# Nanobody substitutions against a bacterial lipocalin-domain protein

Target, a bacterial lipocalin/cytosolic fatty-acid binding domain-containing protein: MKHIVSLFSILTLASCSTAYLALETVQEFDINKYMGKWYEISRLPNTFEEGLEENTASYRIDDDGTIVVINEGRLINDKTKIKQAKGKAWAPDPKEPGKLKVSFFWPFSGDYWVLKVDTDYTYALVGGPTGEYLWILSRERDIDPVILEELKTYAGKLGFPVKNMISGLAN

Starting nanobody (VHH): EVQLVESGGGLVQAGGSLRLSCAASGSVIRSNIMGWYRQAPGKQRVVVASIAYSGNTYYSNSVKGRFTISRDNAKNTVYLQMNSLKPEDTAVYYCWLFQQYDPIYWGQGTQVTVSS

The site was largely hydrophobic. On the target, a loop running from Phe104 to Phe108 faced the nanobody's CDRs, while helical Phe48, loop residue Leu52 and strand residues Asn71 and Lys83 to Ala85 met CDR3. Neighbouring Thr47 lay against CDR1.

All structures and effects on binding described here were computed, not measured. Residues are numbered sequentially along each chain, without an antibody numbering scheme. Each mutant was compared with the parent, the best design up to that point.

Mutant 1. Y101H decreased predicted affinity sharply. In the parent, CDR3 residue Tyr101 lay against target Phe48, Leu52, Asn71, Lys83, Gln84 and Ala85. The mutant could not be placed reliably on the target. Histidine is smaller and more polar than tyrosine, and probably could not cover this broad surface. The starting design remained the parent.

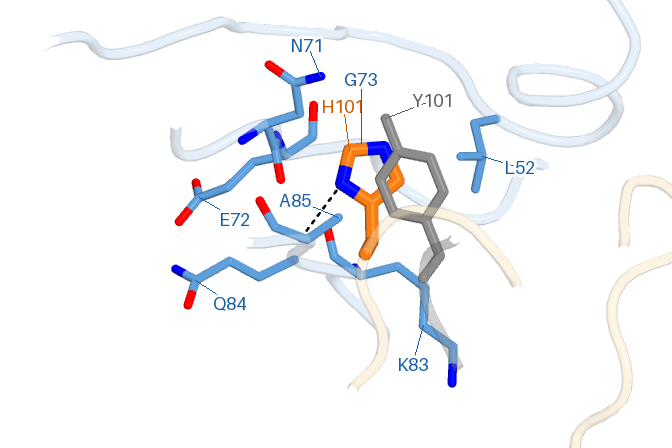
Y101H near target Leu52, Asn71 and Lys83 to Ala85, with the old side chain in gray, the new one in orange and target residues in blue. Each close-up shows one of several predicted models, with close polar atoms joined by dashes; the text goes by what most predictions agree on, which may be fewer bonds.

Mutant 2. With F98T, predicted affinity decreased. Phe98 in CDR3 had nestled against target Phe104 and Phe105, and the threonine mutant had no dependable binding position. A short, polar side chain would be a poor replacement in this cluster of aromatic rings. The substitution was dropped.

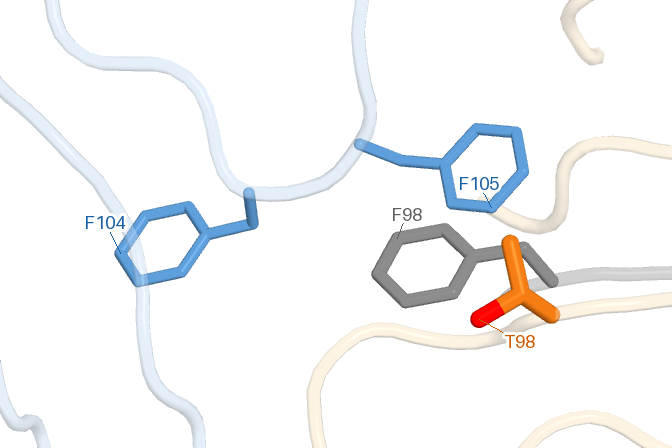
F98T beside target Phe104 and Phe105.

Mutant 3. Y58A+D102P caused a large decrease in predicted affinity. Tyr58 in CDR2 had rested on target Trp106 and Pro107, and Asp102 in CDR3 had formed a salt bridge with target Lys83. Alanine removed the ring, while proline removed the charge and constrained the backbone. The modelled complex was uncertain, and either substitution could have been responsible. Neither was kept.

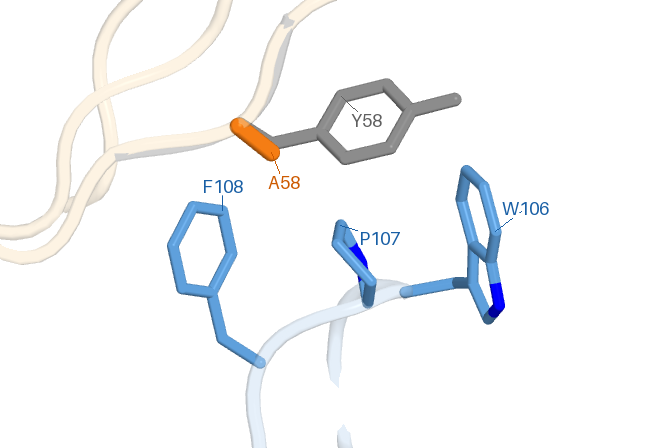
Y58A, laid onto the parent's pose, with target Trp106, Pro107 and Phe108.

Mutant 4. Predicted affinity fell steeply with V28I+Y58G. Val28 in CDR1 had no consistent contact with the target, whereas glycine at 58 removed the side chain that met target Trp106 and Pro107. No convincing complex emerged. Loss of the ring was the likelier cause, as it was shared with mutant 3, but it was not tested alone. The parent was unchanged.

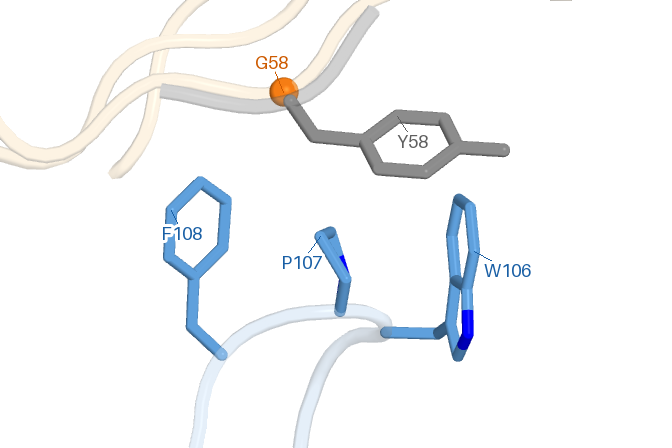
Y58G opposite target Trp106, Pro107 and Phe108.

Mutant 5. S31N+W96F greatly increased predicted affinity. Ser31 in CDR1 had hydrogen-bonded to target Thr47, while Asn31 leaned against target Phe48 in this model. In CDR3, Phe96 kept the contact that Trp96 had made with target Phe105. The smaller ring may have fitted more comfortably, or asparagine may have reached the helix better, but their contributions could not be separated. This mutant became the parent.

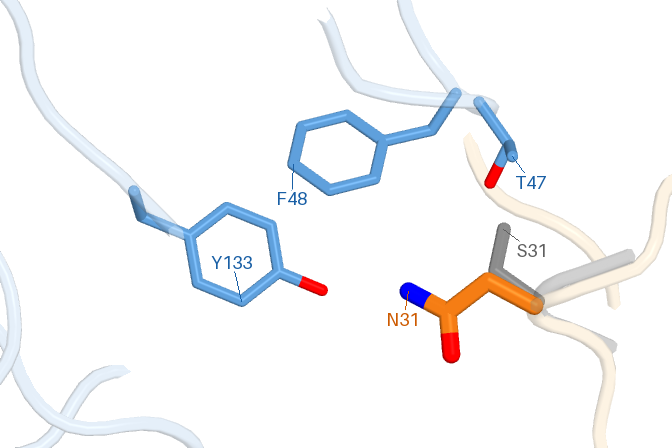
S31N near target Thr47, Phe48 and Tyr133.

Mutant 6. N31M lowered predicted affinity. Asn31 had touched target Phe48, but methionine instead met Leu7, near the target's N-terminus and outside the main site. This suggested that a polar group suited the Thr47 and Phe48 edge better than a flexible hydrophobic chain. Asn31 was retained.

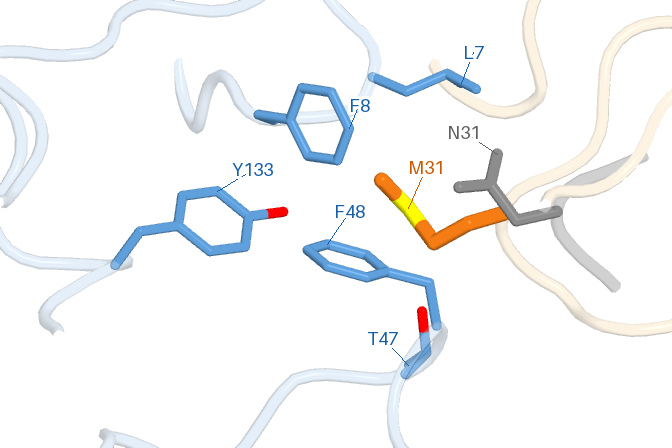
N31M with target Leu7, Phe8, Thr47, Phe48 and Tyr133.

Mutant 7. A large decrease in predicted affinity followed I51P. Ile51 in CDR2 only grazed target Phe108, so its direct contact hardly explained why the mutant lacked a well-defined pose. Proline has no backbone NH and fits poorly in strands. It may have distorted the segment carrying binder Ser50 and Ala52, both of which lay against Phe108. It was not carried forward.

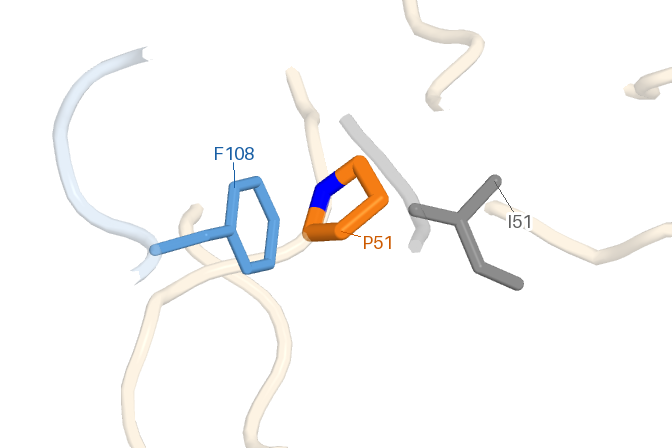
I51P, laid onto the parent's pose, beside target Phe108.

Mutant 8. Q100I increased predicted affinity. Gln100 in CDR3 had sat among target Phe48, Ala85 and Phe104, and isoleucine contacted the same residues. These side chains are all nonpolar, so the gain plausibly came from replacing an amide, which is costly to shield from water, with compact hydrocarbon. Ile100 joined Asn31 and Phe96 in the new parent.

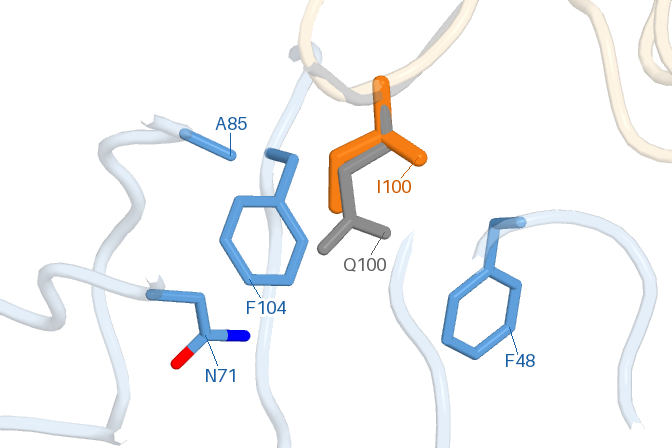
Q100I among target Phe48, Asn71, Ala85 and Phe104.

Mutant 9. For I100F+I104L, predicted affinity went down. Phe100 still touched target Phe48 and Phe104 but lost the contact Ile100 had made with Ala85. Further along CDR3, Leu104 met target Phe105 just as Ile104 had. The ring at 100 may have been too bulky to settle into the same space, although the leucine could also have contributed. Both substitutions were discarded.

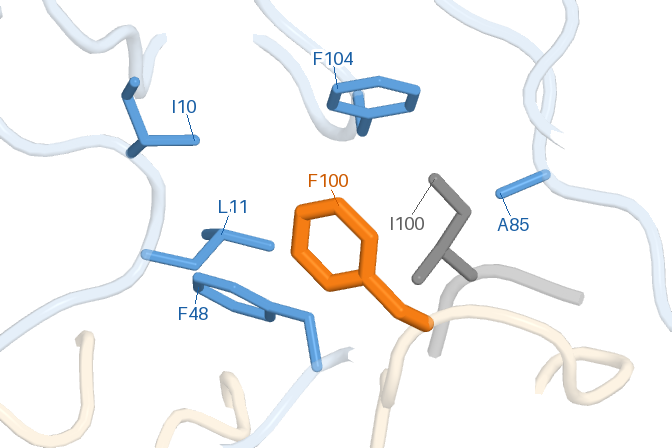
I100F with target Ile10, Leu11, Phe48, Ala85 and Phe104.

Mutant 10. F98I+Y101I decreased predicted affinity heavily. Binder Phe98 had contacted target Phe104 and Phe105, and Tyr101 had spanned target Leu52, Asn71, Glu72 and Lys83 to Ala85. With isoleucine at both positions, the binding geometry became uncertain. Hydrophobicity alone apparently could not replace this pair of flat rings, though the cost of each substitution was unknown. The parent stood.

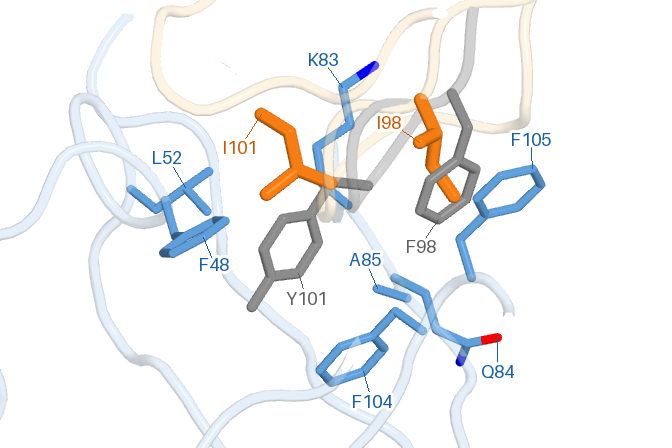
F98I+Y101I facing target Phe48, Leu52, Lys83 to Ala85, Phe104 and Phe105.

Mutant 11. Y58H left predicted affinity about the same. Histidine lay against target Trp106 and Pro107, as the CDR2 tyrosine had. Read alongside the alanine and glycine double mutants, this suggested that a flat ring was useful here and that the tyrosine hydroxyl was dispensable. With no clear gain, Tyr58 stayed.

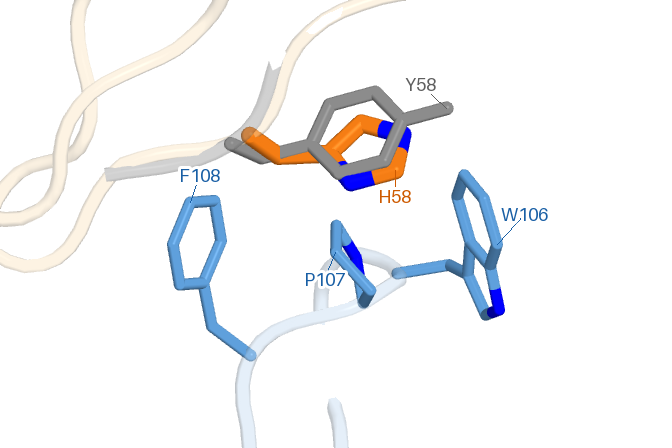
Y58H against target Trp106, Pro107 and Phe108.

Mutant 12. Predicted affinity rose with I104M. The old and new CDR3 side chains both contacted target Phe105, so the contacts alone did not explain the increase. Methionine is longer than isoleucine or leucine and is unbranched, which may have let it fit the ring more closely, and its sulfur can interact favorably with aromatics. Met104 was carried into the parent.

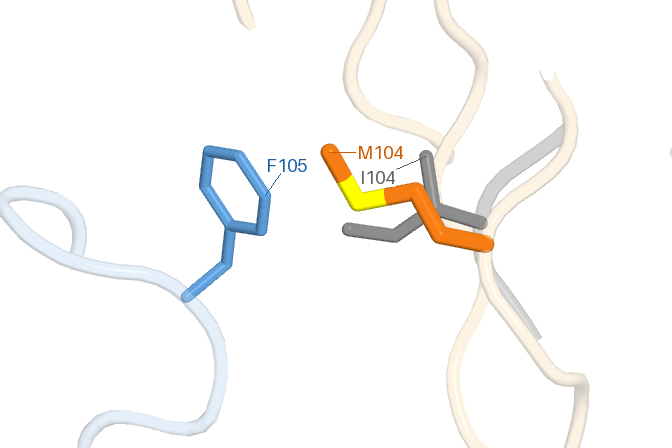
I104M beside target Phe105.

Mutant 13. Y58H, now on the Met104 parent, again made little difference to predicted affinity. Histidine preserved the tyrosine's contacts with target Trp106 and Pro107, supporting the view that either ring could serve at this position. The parent kept its tyrosine.

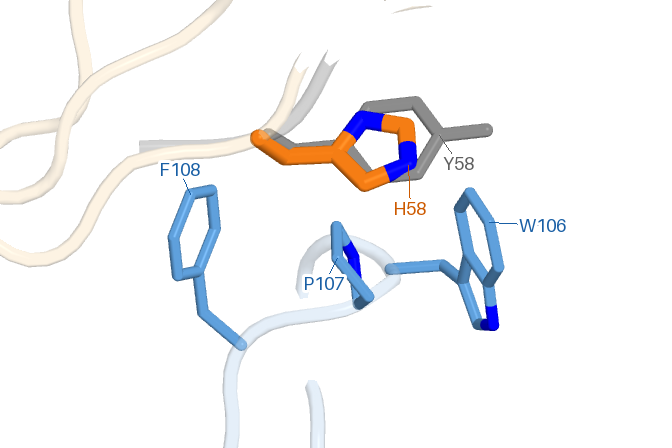
Y58H in the Met104 background, with target Trp106, Pro107 and Phe108.

Mutant 14. Y101L brought a large decrease in predicted affinity. Leucine still touched target Lys83, Gln84 and Ala85, and gained a backbone hydrogen bond to Lys83, but it lost the tyrosine's contacts with Leu52 and Asn71. The new bond evidently did not compensate. Like histidine and isoleucine, leucine was probably too short to span the surface, and Tyr101 was retained.

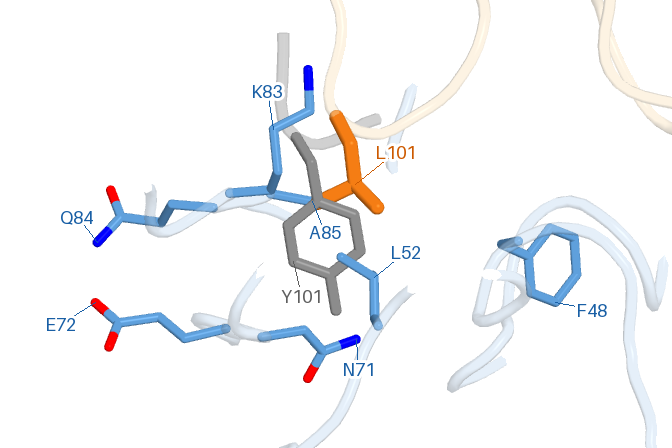
Y101L with target Phe48, Leu52, Asn71, Glu72 and Lys83 to Ala85.

Mutant 15. Predicted affinity was essentially unchanged by N31Q. In this parent's model, Asn31 hydrogen-bonded to target Thr47, whereas glutamine rested on Phe48. Asparagine had itself made that Phe48 contact earlier, so either arrangement seemed acceptable. Since methionine is similar in length to glutamine but fared worse than asparagine, polarity probably mattered more than length. Asn31 stayed.

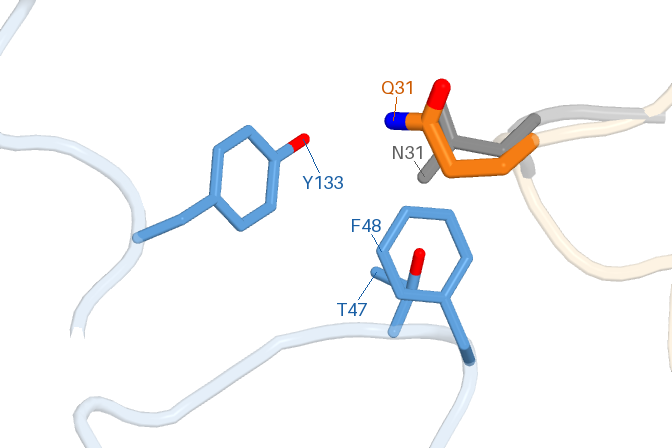
N31Q near target Thr47, Phe48 and Tyr133.

The best design overall was mutant 12, carrying S31N+W96F+Q100I+I104M. Its interface was modelled with confidence, and its predicted affinity was far higher than that of the starting nanobody.

Final nanobody: EVQLVESGGGLVQAGGSLRLSCAASGSVIRNNIMGWYRQAPGKQRVVVASIAYSGNTYYSNSVKGRFTISRDNAKNTVYLQMNSLKPEDTAVYYCFLFQIYDPMYWGQGTQVTVSS

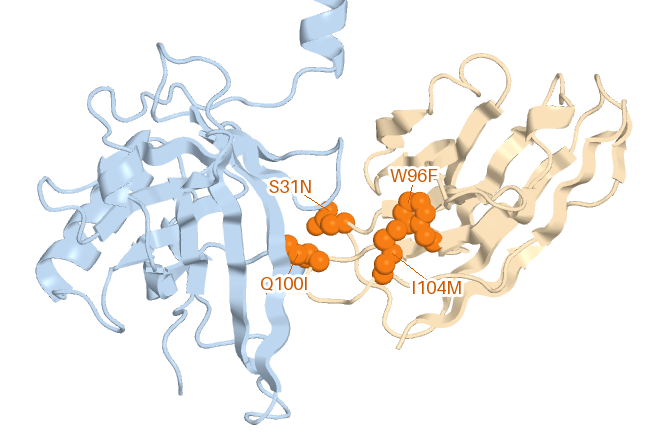
The final complex, with the target in pale blue, the nanobody in pale orange and side chains that differ from the start as orange spheres.

Against this target, the predictions favored an interface carried by aromatic and hydrophobic CDR3 side chains. Binder Tyr101 reached from target Leu52 across the Asn71 and Lys83 to Ala85 strands, and binder Phe98 met target Phe104 and Phe105. Position 100 favored a compact hydrophobic residue, isoleucine, among target Phe48, Ala85 and Phe104. Against target Phe105, methionine was preferred at binder position 104, and phenylalanine at 96 was part of the most favorable pair of substitutions.

Around that core, the predictions favored a polar amide at binder position 31, beside target Thr47 and Phe48, and a tyrosine or histidine ring at 58, over target Trp106 and Pro107. The final model also had binder Ile33, Ser50, Ala52 and Asn56 around target Phe108, and Asp102 paired with target Lys83, though none of these was tested alone. The predictions argued against smaller side chains at 98 or 101, methionine at 31 and proline at 51. On the weaker evidence of double mutants, they also disfavored removing the ring at 58, a bulky ring at 100 and proline at 102.